# Side-chain edits in a minibinder against a DUF192 domain-containing protein

The target is a DUF192 domain-containing protein from Alcaligenaceae.

Target sequence: MVASDRQQTITYCLSPLAKIKGLLTKTSLPAGEYYVFPSCQAIHTFGMRFAIDVIFCNKEGLILKYCRQVVPNRIVFCRDAFFAIELCANEFLNQEQLKIIVSTCLKLDKSYPQRIRWI

Starting binder sequence: QKKFKFPGYGTLTVNKKKEKDGITKLTFSLKFKDKPVIKLIYQGDEKLMKDKEKDIIKIFKNNFENGAKLLQ

Every structure and every effect on binding described here is a computed prediction, plausible perhaps, but not measured.

## 1. I59F

Binder Ile59 lies in the helix and rests against target Ser111. I59F yields a binder that is predicted to grip the target more firmly than the starting design, and it becomes the baseline for comparison.

The binder shifts on the target, and Phe59 meets target Leu108. A large nonpolar ring probably finds a better partner in leucine than isoleucine has in a small, polar serine.

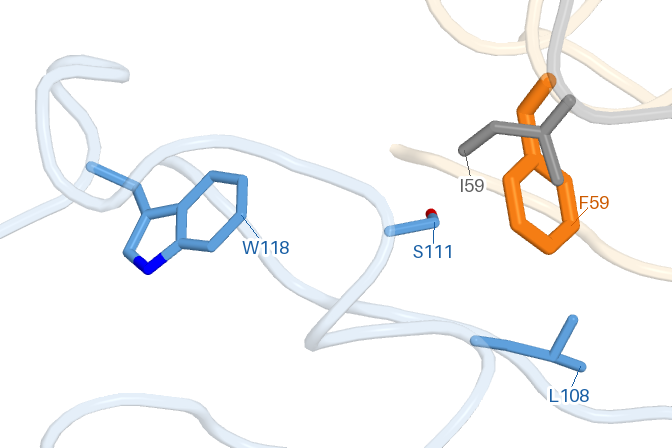
I59F, with the old side chain in gray, the new one in orange, and target Leu108, Ser111 and Trp118 in blue. Dashes in these pictures mark polar contacts in a single prediction; the discussion ignores those that don't recur across predictions.

## 2. K35Y

Binder Lys35, in a loop, only grazes target Ser4. The prediction is that K35Y makes the design bind worse, so lysine stays.

In an altered pose, Tyr35 lies against target Trp118 and binder Phe59 reaches target Ile116. Both contacts look favorable and do not explain the loss.

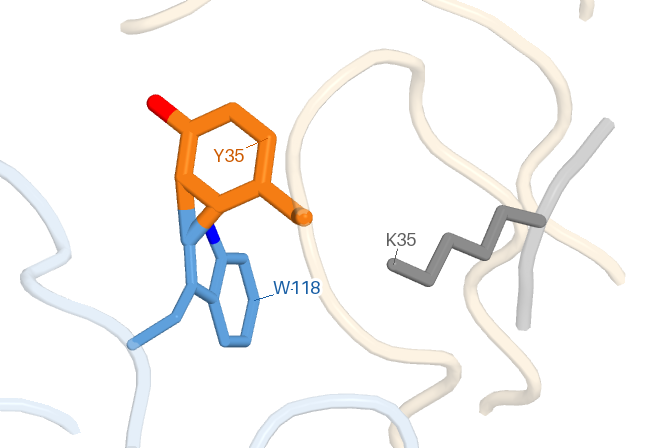
K35Y beside target Trp118, with the old binder laid onto the new pose.

## 3. K39E

Lys39, in the binder's fourth strand, touches target Thr9 and forms backbone hydrogen bonds with target Gln8 and Ile10. With K39E, predicted binding is on par with the baseline, and the edit is not kept.

Glu39 makes the same contacts. Since reversing the charge matters little, this position probably contributes mainly through its backbone.

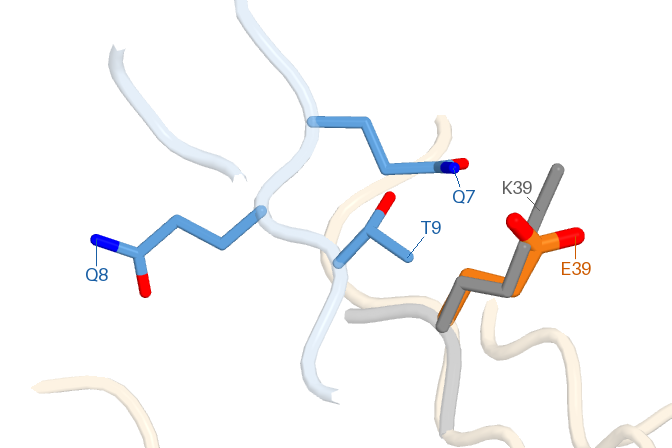
K39E with target Gln7, Gln8 and Thr9.

## 4. P36T

Binder Pro36 sits in a loop against target Gln7. P36T gives a variant expected to hold the target about as firmly as the baseline, which stays unchanged.

Thr36 also touches target Gln7. The loop apparently does not need proline's rigid ring to present a small side chain here.

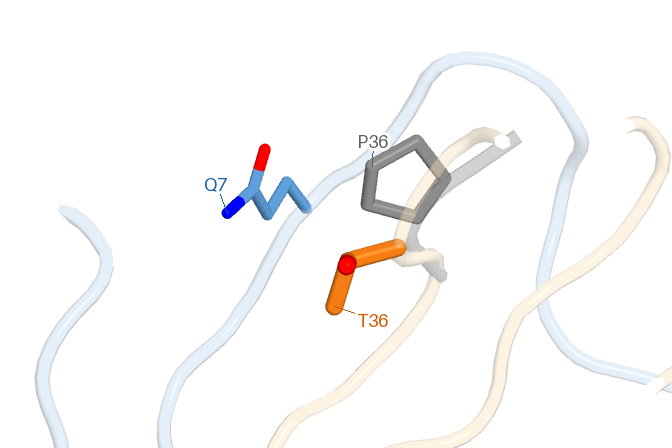
P36T next to target Gln7.

## 5. I41M

Ile41, in the binder's fourth strand, lies against target Thr9 and Thr11 while its backbone pairs with target Ile10 and Tyr12. I41M makes the modelled binding far worse and is dropped.

No reliable pose emerges, so new contacts cannot be described. Methionine is nonpolar but flexible, and it lacks the branch at the beta carbon that may help isoleucine steady this strand.

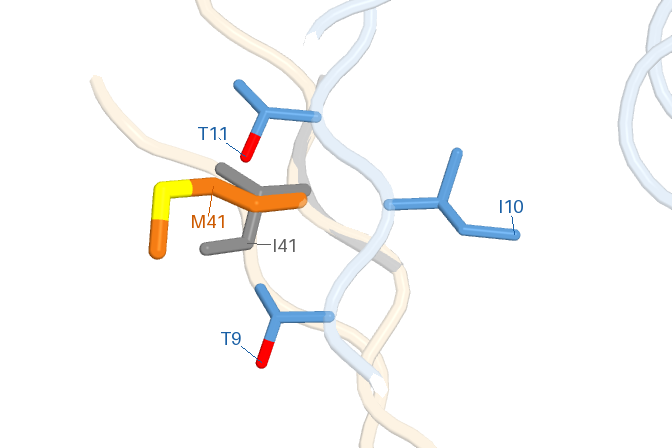
I41M with target Thr9, Ile10 and Thr11.

## 6. K52I

Lys52, in the binder's helix, contacts target Leu14 and Tyr112. The K52I variant is predicted to bind about as well as the baseline and is not carried forward.

Ile52 touches target Leu108 and Tyr112. Binder Tyr42 replaces binder Leu40 against target Leu108, binder Gln43 reaches target Cys13, and binder Lys47 gains a backbone hydrogen bond to target Arg115. The gains and losses seem to balance.

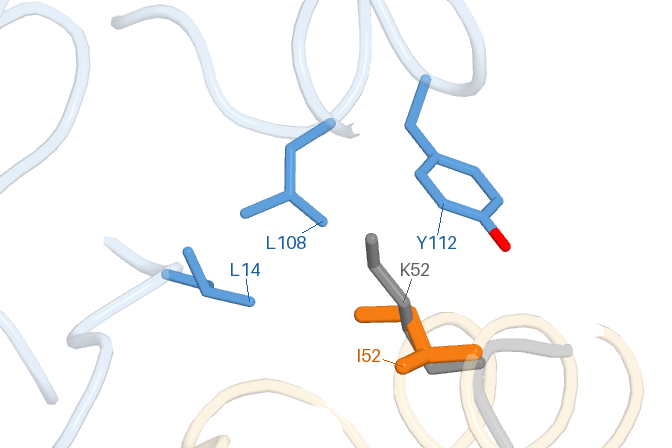
K52I with target Leu14, Leu108 and Tyr112, the old binder superimposed on the new pose.

## 7. I41S

This edit puts serine in place of binder Ile41, the strand residue lying across target Thr9 and Thr11. I41S yields a binder with a far weaker predicted grip than the baseline, so isoleucine remains.

The binder cannot be placed with confidence. Small, polar serine probably covers little of the two threonines, and it favors a strand less than isoleucine does.

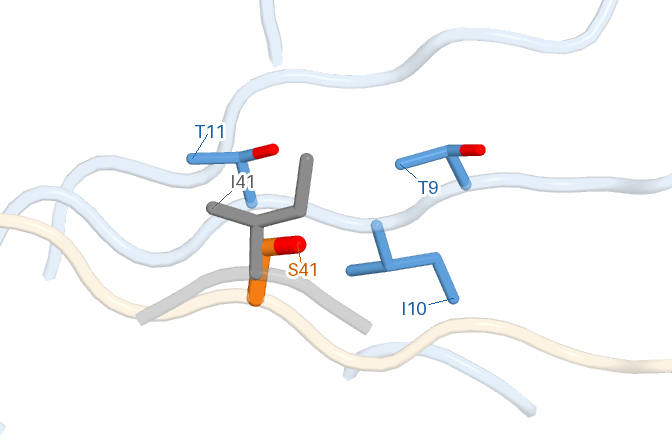
I41S beside target Thr9, Ile10 and Thr11.

## 8. Q43F

Binder Gln43, further along the fourth strand, touches target Thr11 and pairs its backbone with target Tyr12 and Leu14. Q43F is computed to make the design bind far worse and is discarded.

The pose is too uncertain to give contacts. One possibility is that the site suits a slender, neutral, polar side chain and cannot accommodate a rigid ring.

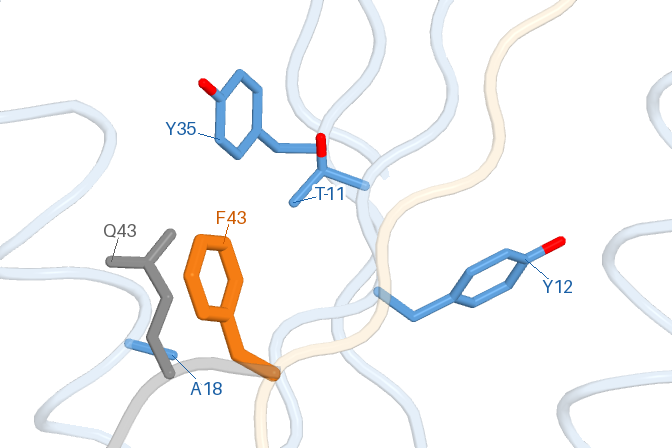
Q43F among target Thr11, Tyr12, Ala18 and Tyr35.

## 9. I41A

Alanine replaces binder Ile41, whose side chain contacts target Thr9 and Thr11. With I41A, the design is expected to be a much poorer binder than the baseline, which stands.

There is no dependable pose. Alanine has the same backbone hydrogen-bonding groups, so these seem insufficient without isoleucine's bulk and preference for strands.

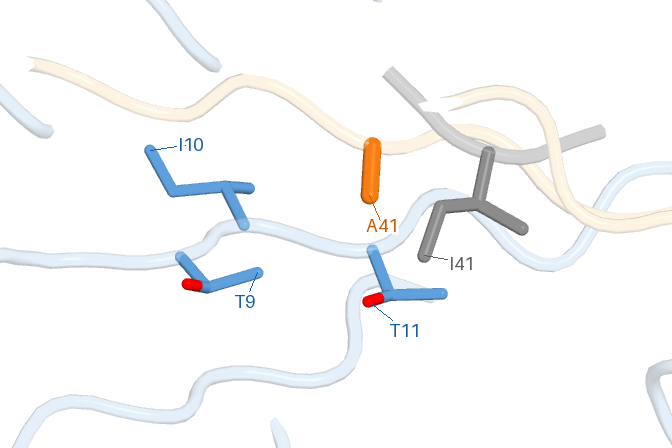
I41A with target Thr9, Ile10 and Thr11.

## 10. I41H

Here histidine takes the place of binder Ile41, opposite target Thr9 and Thr11. I41H produces a variant modelled to hold the target far less firmly than the baseline, and it is set aside.

Its placement on the target is unresolved. Histidine has bulk but is flat and polar, which suggests that size alone does not satisfy this position.

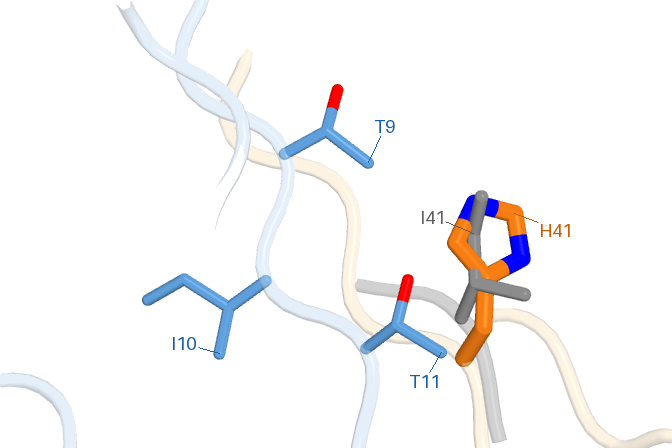
I41H near target Thr9, Ile10 and Thr11.

## 11. D51I

Asp51, in the binder's helix, has no consistent contact with the target. D51I makes the predicted binding better, and the variant becomes the baseline.

Ile51 meets target Tyr112 as the pose moves. Binder Pro36 gains target Arg6 and binder Leu70 gains target Ile100, while binder Leu40 leaves target Leu108. The new tyrosine contact need not be the cause: removing aspartate, a poor helix former, may itself help.

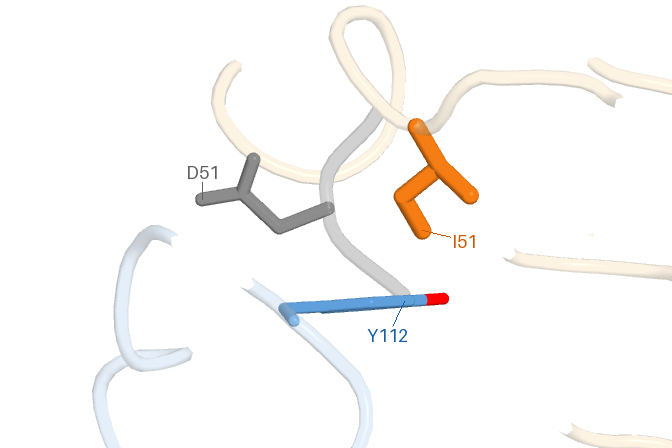
D51I beside target Tyr112, with the old binder laid onto the new pose.

## 12. G67I

Gly67, later in the binder's helix, makes no lasting contact with the target. With G67I, the design is predicted to be a better binder than the baseline, and the edit is kept alongside I59F+D51I.

Ile67 and binder Leu40 both settle against target Leu108. Binder Tyr42 hydrogen-bonds to that leucine's backbone and touches target Tyr112. Binder Ile23, Val37 and Leu70 lose their respective links to target Lys21, Gln8 and Ile100. Isoleucine plausibly helps bury the leucine, and replacing flexible glycine may also steady the helix.

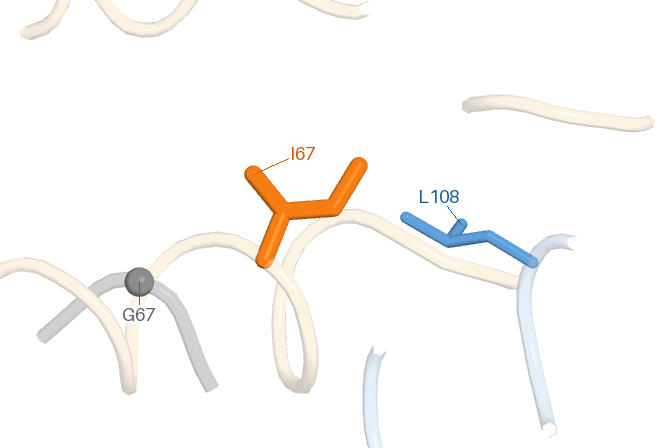
G67I next to target Leu108.

## 13. I41H

In the updated baseline, binder Ile41 still touches target Thr9 and Thr11 and pairs with target Ile10 and Tyr12. Here I41H yields a binder with a much looser computed grip, and it is not adopted.

In a shifted pose, His41 keeps the backbone bonds and target Thr11 but loses target Thr9. Binder Tyr42 gives up both of its recent contacts and binder Ile23 leaves target Ala18, although binder Leu70 regains target Ile100. Because the pairing survives, side-chain fit is the likelier problem.

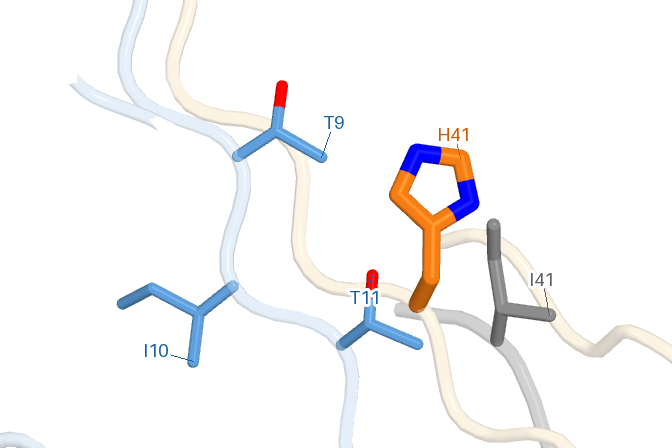
I41H in the updated baseline, with target Thr9, Ile10 and Thr11.

## 14. V37L

Binder Val37, in the loop before the fourth strand, lightly brushes target Gln7 and Gln8. V37L is predicted to make the design bind far worse, so valine stays.

Leu37 forms a backbone hydrogen bond with target Gln8, which binder Leu71 now also touches. Binder Pro36 slides from target Asp5 and Arg6 to Gln7, and binder Leu48 loses its backbone hydrogen bond to target Tyr112. This chemically modest edit may do its harm by repositioning the whole binder.

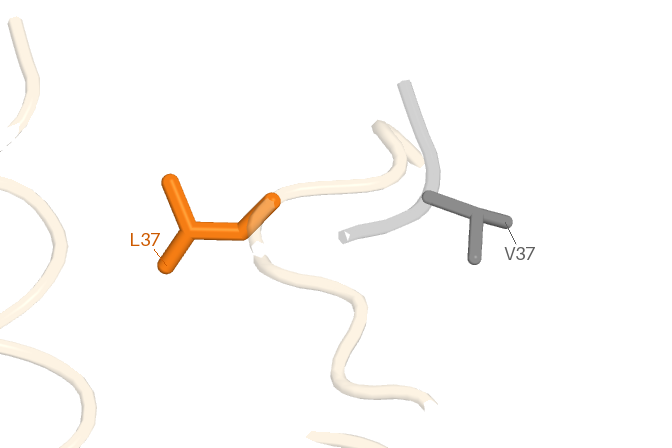
V37L, with the old binder laid onto the new pose and no target residue near enough to draw.

## 15. N63V

Asn63, in the binder's helix, lies against target Lys107 and Leu108 and hydrogen-bonds to target Ser111. The N63V variant is expected to be a far poorer binder than the baseline and is dropped.

Val63 has no stable target contact, and the pose changes. Binder Tyr42 trades its hydrogen bond to target Leu108 for packing, and binder Pro36 leaves target Asp5 and Arg6. Binder Val37 and Leu70 regain target Gln8 and Ile100, respectively. Valine cannot replace the amide's hydrogen bond, which may help position the helix.

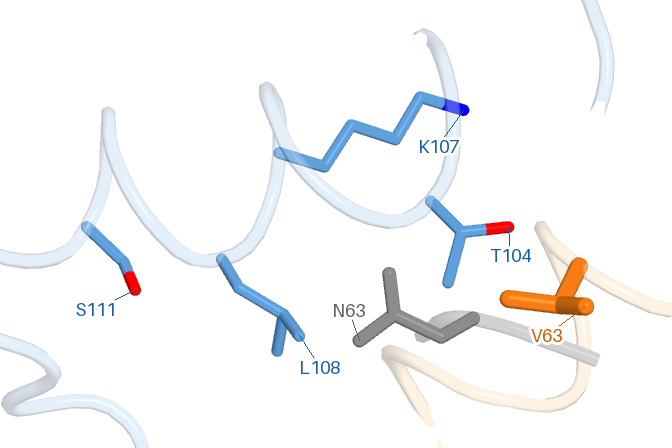
N63V with target Thr104, Lys107, Leu108 and Ser111.

## 16. Q43E

Binder Gln43 now touches target Thr11 and Cys13, its backbone still paired with target Tyr12 and Leu14. Q43E gives a binder predicted to grip far less firmly than the baseline, so glutamine is retained.

Glu43 keeps the backbone bonds but loses both packing contacts. The binder moves, with contact changes at its Pro36 and Leu48 like those in V37L. Glutamate is nearly glutamine's shape, so the cost of placing a charge here is a likely cause. Together with Q43F, this suggests that both shape and neutrality matter.

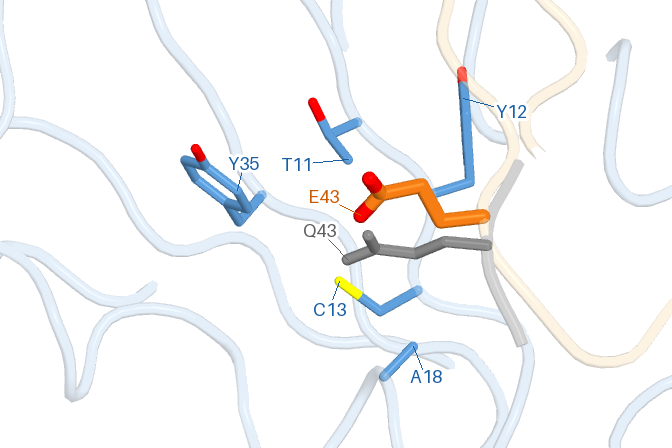
Q43E among target Thr11, Tyr12, Cys13, Ala18 and Tyr35.

## 17. L48F

Leu48, early in the binder's helix, contacts target Leu14 and Ile116 and makes a backbone hydrogen bond to target Tyr112. L48F makes the computed binding much worse and is not kept.

Phe48 lies against target Ser15 and Pro16 instead. Among other changes, binder Asp45 gains a hydrogen bond to target Ser15, while binder Tyr42 and Lys50 lose theirs to target Leu108 and Gln114. The ring may be too large for the space leucine occupies.

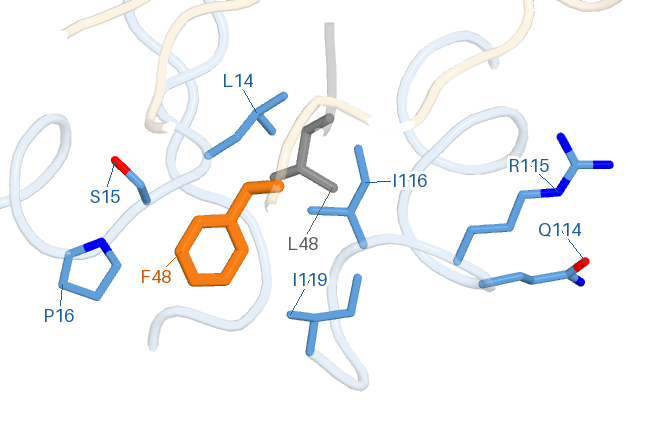
L48F with target residues including Leu14, Ser15, Pro16 and Ile116.

## 18. L71Y

Leu71, at the end of the binder's helix, makes only glancing contact with target Ser4 and Arg6. With L71Y, predicted binding falls far below the baseline, so leucine stays.

Tyr71 finds no regular partner, and the binder shifts. Its Asp45 gains target Ser15, but its Leu48 and Ile51 lose links to target Tyr112, as does its Lys50 to target Gln114. Extra bulk at one end of the helix may displace the other end.

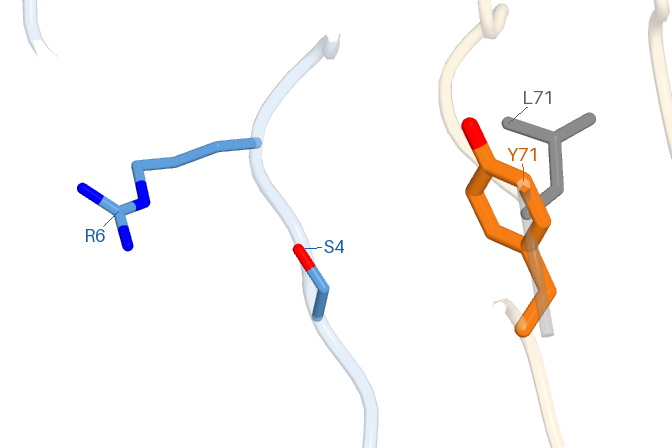
L71Y near target Ser4 and Arg6.

## 19. I51E

Binder Ile51, in the helix, rests against target Tyr112 and Pro113. I51E yields a binder predicted to grip more firmly than the baseline, and the edit is carried forward.

Glu51 has no persistent target contact. In the new pose, binder Tyr42 moves from target Tyr112 to Lys110, and binder Asp45 touches and hydrogen-bonds to target Ser15. Binder Leu48 and Lys50 lose their backbone hydrogen bonds to the target. These contacts do not clearly explain the gain. Glutamate suits a helix better than aspartate and tolerates water better than isoleucine, which could account for the order of all three.

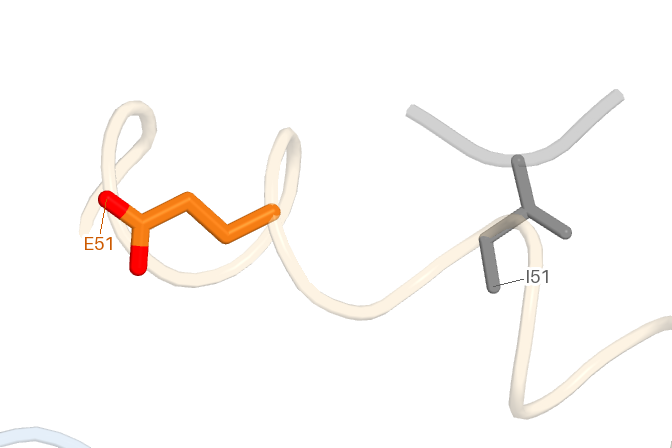
I51E, with the old binder superimposed on the new pose and no target residue close enough to show.

## The resulting design and what the target favors

The best design of the series carries D51E+I59F+G67I relative to the start. It is predicted to bind far better than the starting design, with a confidently modelled interface.

Final binder sequence: QKKFKFPGYGTLTVNKKKEKDGITKLTFSLKFKDKPVIKLIYQGDEKLMKEKEKDIIKFFKNNFENIAKLLQ

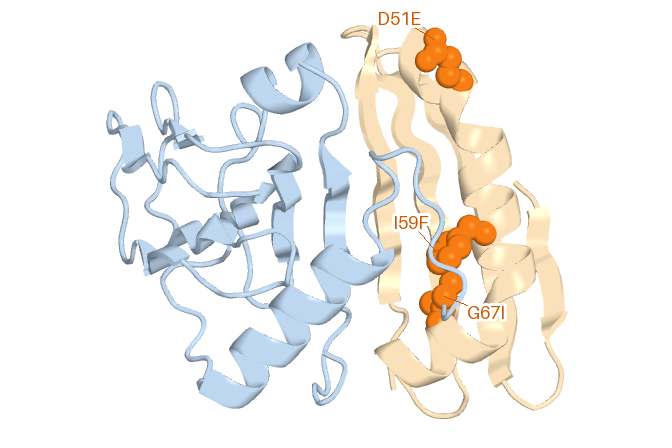
The whole final complex, with the target in pale blue, the binder in pale orange and the side chains changed by D51E+I59F+G67I as orange spheres.

The predictions favor a binder whose fourth strand pairs with the target's backbone from Gln8 to Leu14, through binder positions 39, 41 and 43. Position 39 accepts either charge. Position 41 favors branched, nonpolar isoleucine over methionine, serine, alanine or histidine, and position 43 favors neutral glutamine over a phenyl ring or a negative charge.

A nonpolar cluster of binder Leu40, Phe59 and Leu70 surrounds target Leu108, whose backbone hydrogen-bonds to binder Tyr42. The binder's helix also fares better with isoleucine at 67, asparagine at 63 and glutamate at 51, although none is among the steady contacts of the final pose. Elsewhere, binder Asp21 forms a salt bridge with target Lys21 and binder Ile23 covers target Leu17 and Ala18, but no variant edits either position.

Binder positions 36 and 52 tolerate the alternatives tried. The predictions argue against changing binder Ile41 or Gln43, against valine at 63, and against the bulkier side chains tried at 35, 37, 48 and 71, even where the original residue hardly reaches the target.